Side-chain replacements in a minibinder against an actinomycete restriction endonuclease

An arginine projects from a strand of the target, a restriction endonuclease from Actinomycetes, placing a positive charge beside a patch of hydrophobic side chains. A 93-residue minibinder is modelled across this site, with helix 1 making most of the contacts and helix 2 lying alongside.

Target sequence: MEPEQTESELTPLEQVEEGQRRNEEMVAEELLKRLHQREPAFFEQAVLDLLMAMGYGGSFGSATRTQLSNDGGIDGVIDQDALGLSRIYVQAKRYELSKAIGRPDVQAFVGALHGAQASQGVFLTTASFSSGAISYANSVQSRVVLIDGSLLAKLMIKYGVGVQTKRTVQIVEIDEDFFE

Starting binder sequence: GAFLEADFLRLLALLLFVAEERLQEAEDNPDNEDFREQAAFAIINVADRYEELADEGGSGVTPESRREILSLLKRAAEHYPSDEIREAIARFS

All structures here are computed, and each effect reflects a prediction of interface quality rather than a measurement. Every trial is compared with the parent sequence, meaning the best design at that point.

Trial 1 makes the replacements R10I and L11R in binder helix 1. R10 lies against target G55 and Y56 and hydrogen bonds to target Q80, while L11 rests on the target's strand arginine, R143. The pair is predicted to diminish binding greatly. The binder shifts, with I10 meeting target M54 and Y56, and R11 touching Y56 instead of R143. Repulsion between the new arginine and R143 is a plausible cause, although the replacements are not tested separately.

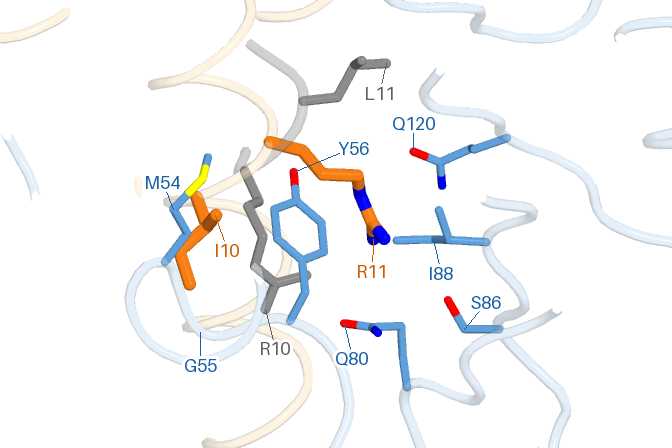
R10I and L11R near target M54, G55, Y56 and Q80, with old side chains in gray, new ones in orange and target residues in blue. These views use one predicted model apiece and draw its polar contacts as dashes; the discussion ignores those that don't recur across predictions.

Trial 2 combines L14V and R22H. Binder L14 sits among target M54, V145 and L155, and binder R22 forms a salt bridge with target D148 while leaning on L151. This variant is predicted to diminish binding. In a shifted pose, V14 reaches only M54, and H22 just grazes target L146 and L151. Valine is probably too short for the hydrophobic patch, and histidine, shorter than arginine and mostly neutral, is a poor partner for D148.

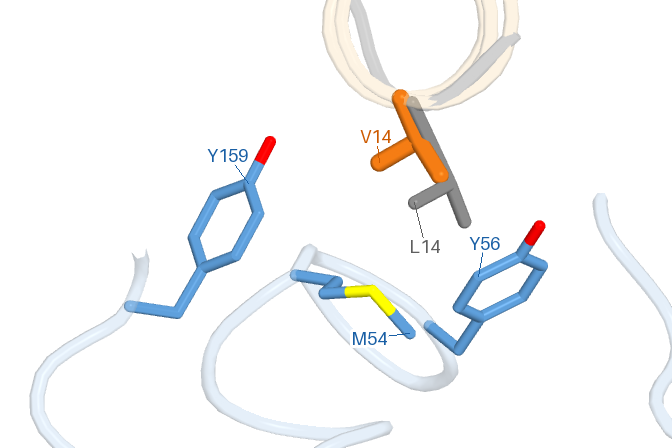
L14V near target M54, Y56 and Y159, with the old binder superimposed on the new pose.

Trial 3 pairs L11R with R22E, changing the binder leucine on target R143 and the binder arginine paired with target D148. Predicted binding is sharply diminished. The binder cannot be placed reliably, so its contacts are unknown. Each replacement would bring like charges together in the parent's pose, which may account for the result.

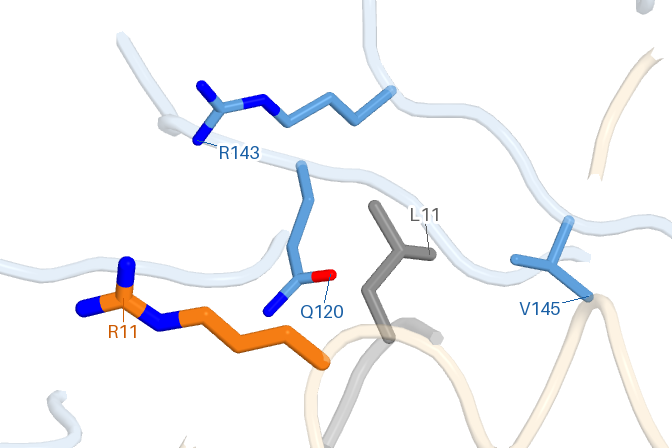
L11R near target Q120, R143 and V145, with the variant superimposed on the parent's pose.

Trial 4 introduces L4Q and V18I. Binder L4 has no consistent partner on the target, whereas V18 touches target L151. Together they are predicted to boost binding, and both enter the parent sequence. Q4 still makes no lasting contact, and I18 stays on L151. Elsewhere, binder F3 gains contact with target F60, and binder N45 loses its hydrogen bond to target N138. The extra carbon of isoleucine may fit L151 more snugly, but a contribution from Q4 cannot be excluded.

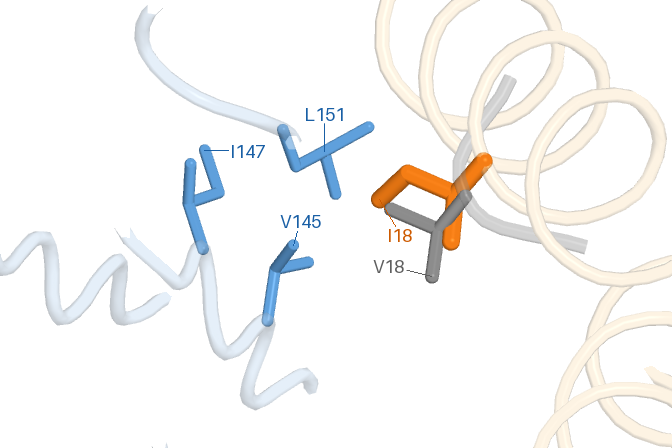
V18I near target V145, I147 and L151.

Trial 5 tests F8W and E52W. In the starting model, binder F8 lies against target R143, and E52 in helix 2 forms a salt bridge with the same arginine. The two tryptophans are predicted to diminish binding substantially. W8 still touches R143, but W52 has no stable contact. Losing the charge pair is a likely cost, and the added bulk at position 8 may be another.

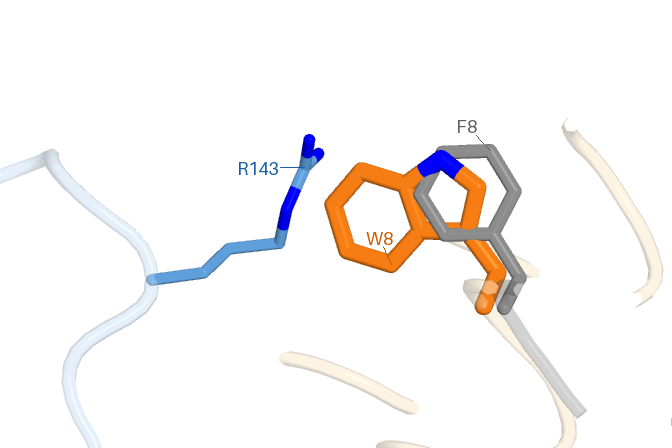
F8W beside target R143.

Trial 6 makes R10G and E52D. In the parent sequence, R10 covers target G55 and Y56 and hydrogen bonds to the G55 backbone, while E52 pairs with target R143. Binding is predicted to diminish greatly. D52 keeps the salt bridge, but G10 hardly reaches Y56, and the binder shifts, separating its F8 from R143 and its L14 from target V145. Glycine removes packing surface and may loosen the helix, while the shorter aspartate may pull the binder out of position.

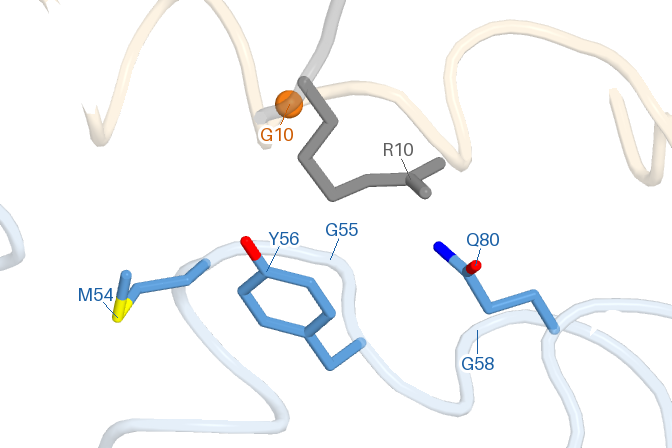
R10G near target M54, G55, Y56 and Q80.

Trial 7 exchanges two binder phenylalanines through F3A and F41L. F3 contacts target F60 and D81, and F41 in helix 2 contacts target S135. The combination is predicted to boost binding and becomes the parent sequence. A3 makes no persistent contact, while L41 spans target S131, I134 and S135. Binder E37 now reaches S131, and binder N45 regains its hydrogen bond to target N138. The smaller leucine may let helix 2 settle against the target helix, though its effect is not separated from that of F3A.

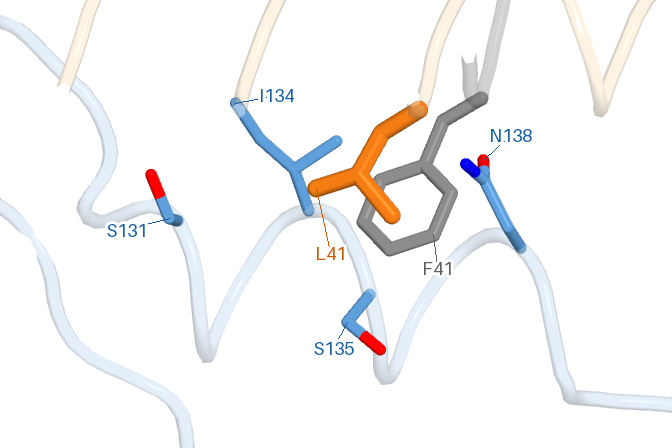
F41L near target S131, I134, S135 and N138.

Trial 8 introduces L14E and E21L. Binder L14 occupies the patch formed by target M54, V145 and L155, and binder E21 lies along target L151 and K154, forming a salt bridge with the lysine. The replacements are predicted to diminish binding severely, and no dependable pose emerges. Burying a carboxylate among hydrophobic groups and removing the partner of K154 are both likely to be costly.

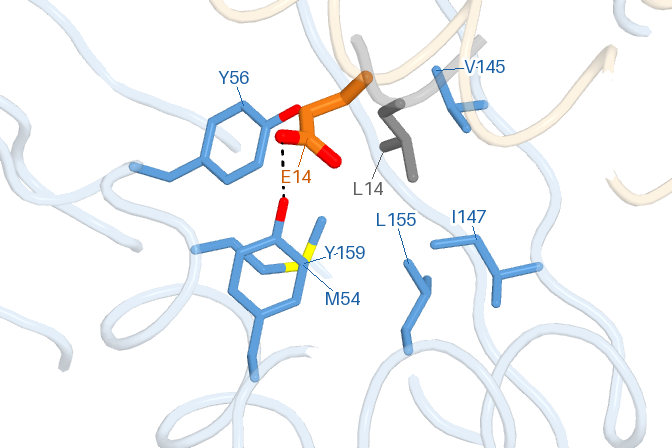
L14E near target M54, V145, I147 and L155.

Trial 9 combines F17I and D34E. The ring of binder F17 lies across target K154, L155 and K158, whereas binder D34 only brushes target S131. Here predicted binding is greatly diminished. I17 touches target M54 instead, E34 has no regular partner, and binder L14 leaves M54 and L155 for target Y56. A branched side chain probably cannot cover the hydrocarbon stems of the lysines as a flat ring does.

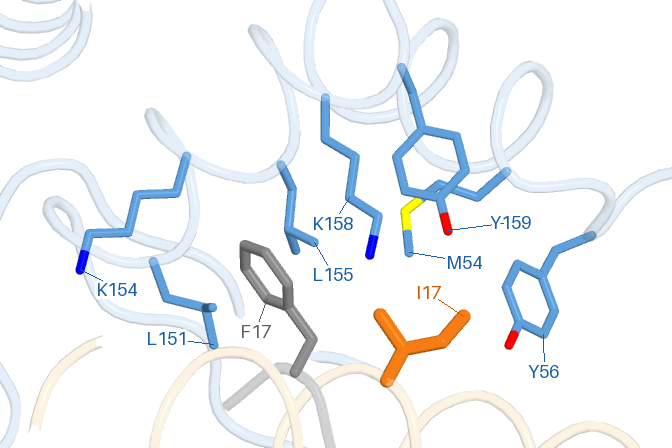
F17I near target M54, K154, L155 and K158.

Trial 10 applies L11K and L14N to the binder leucines that contact target R143 and the patch around target M54, respectively. The pair is predicted to diminish binding. In a shifted pose, K11 hydrogen bonds to target Q80, and N14 to target Y56, Y159 and the M54 backbone, while binder F17 loses target K154. The new hydrogen bonds apparently do not repay the lost hydrophobic packing, perhaps because polar groups must shed water to form them.

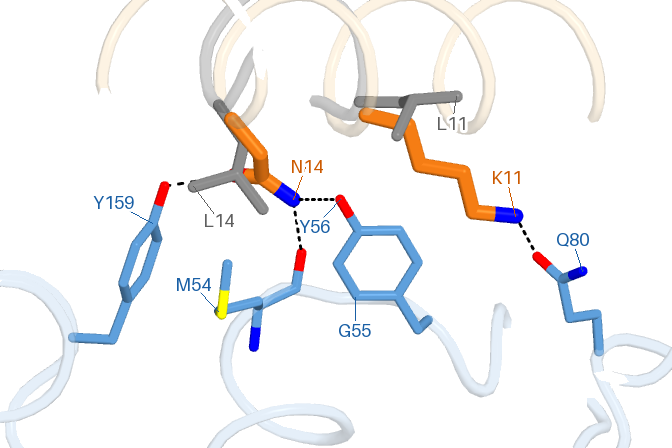
L11K and L14N near target M54, Y56, Q80 and Y159, with the old binder superimposed on the new pose.

Trial 11 pairs R10I with Q38I. Binder R10 rests on target G55 and Y56 and donates a hydrogen bond to the G55 backbone, and binder Q38 touches target I134. Predicted binding is essentially unchanged, and the parent sequence is kept. I10 still covers G55 and Y56, and I38 meets target S131 and I134, although neighboring helix 2 residues lose some packing. This suggests that packing matters more than the hydrogen bond at position 10, and that L11R is the main liability in trial 1.

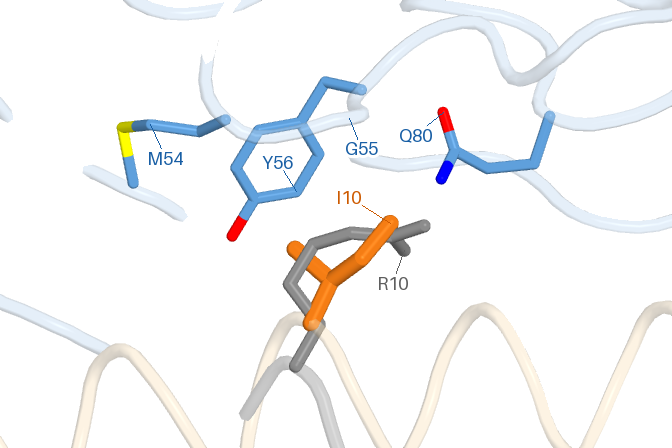
R10I near target M54, G55, Y56 and Q80.

Trial 12 makes F17N and I18L. Binder F17 covers target K154, L155 and K158, next to binder I18 on target L151. These replacements are predicted to diminish binding drastically, leaving the binder's position uncertain. Exchanging the ring for a small polar amide seems the larger disturbance, though leucine's different shape at position 18 could also matter.

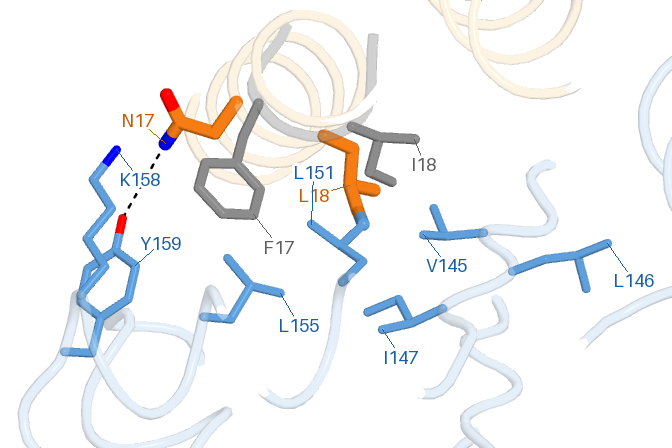
F17N and I18L near target I147, L151, L155 and K158.

Trial 13 tests F17V and E21N. Both binder residues contact target K154, F17 through its ring and E21 through packing and a salt bridge. Binding is again predicted to diminish greatly. Without a trustworthy pose the cause can only be inferred, but K154 would lose both its aromatic cover and its counter-charge.

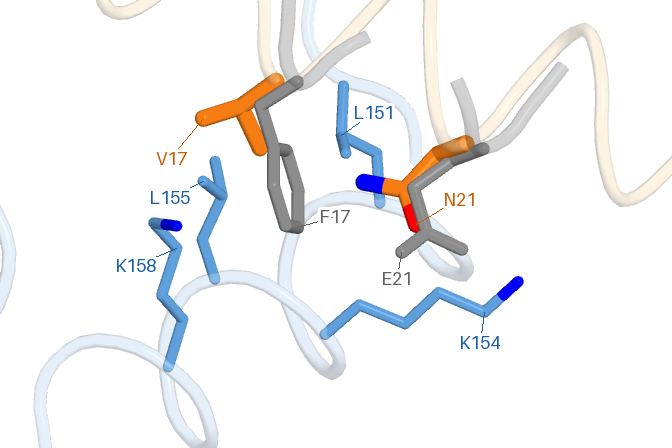
F17V and E21N near target L151, K154, L155 and K158.

Trial 14 combines L41H and H79W. Binder L41 lies on target S131, I134 and S135, while H79 in binder helix 3 has no sustained target contact. The variant is predicted to diminish binding. H41 retains only S135, binder E37 loses S131, and W79 gains no partner. Histidine thus resembles the original phenylalanine, suggesting that rings fit here less well than leucine, although W79 could also affect the binder's fold.

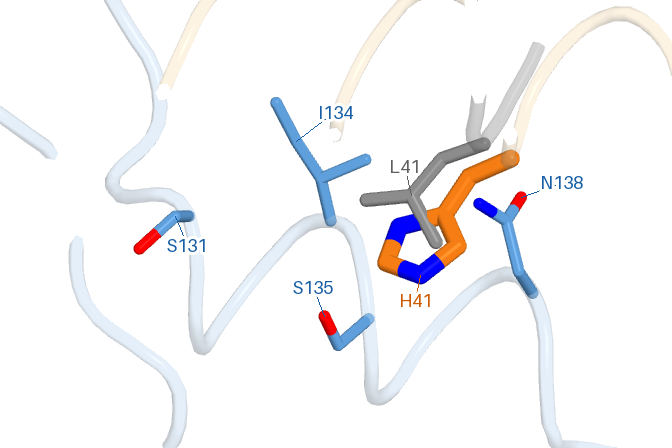
L41H near target S131, I134, S135 and N138.

Trial 15 introduces R22F and D28N. Binder R22 pairs with target D148 and touches target L151, and binder D28 pairs with target R21 while lying near target E25. The change is predicted to diminish binding strongly. F22 stays on L151 and N28 skims target E25, but both salt bridges disappear. Retained packing and relief of the repulsion from target E25 appear insufficient to compensate.

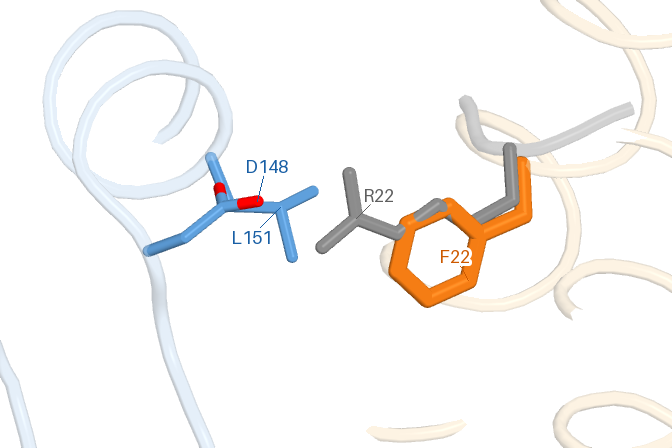
R22F near target D148 and L151.

The best design overall comes from trial 7 and carries F3A, L4Q, V18I and F41L. Together these are predicted to boost binding greatly over the start, and the interface is modelled with confidence.

Final binder sequence: GAAQEADFLRLLALLLFIAEERLQEAEDNPDNEDFREQAALAIINVADRYEELADEGGSGVTPESRREILSLLKRAAEHYPSDEIREAIARFS

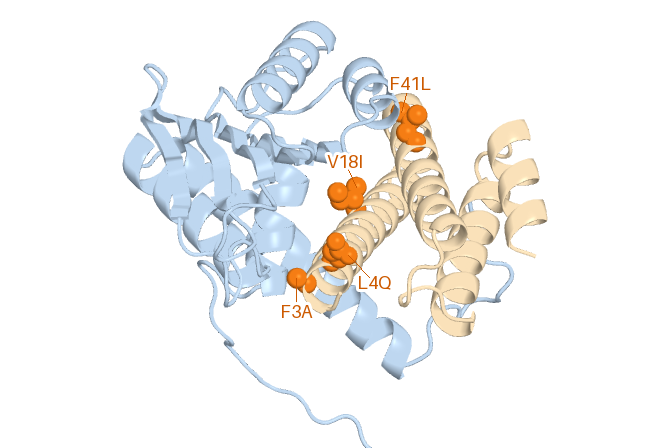
The final complex, with the target in pale blue, the binder in pale orange and side chains that differ from the start as orange spheres.

The predictions favor a binder whose first helix presents a hydrophobic face: leucine at 11 on target R143, leucine at 14 among target M54, V145 and L155, phenylalanine at 17 across target K154, L155 and K158, and isoleucine at 18 on target L151. Position 10 appears to need enough side chain to cover target G55 and Y56, which arginine and isoleucine both supply. Around this face they favor complementary charges, with binder E21, R22 and D28 meeting target K154, D148 and R21, respectively. Binder E52 may also be worth keeping, although its bridge to target R143 is not among the final model's contacts. On helix 2, leucine at 41 is preferred to the rings tried against target S131, I134 and S135.

Because the replacements come in pairs, these individual preferences remain inferences. With that limit, the predictions argue against a positive charge at binder position 11, a smaller or polar residue at 14, loss of the ring at 17, glycine at 10, and removal or reversal of the charges that form the flanking salt bridges.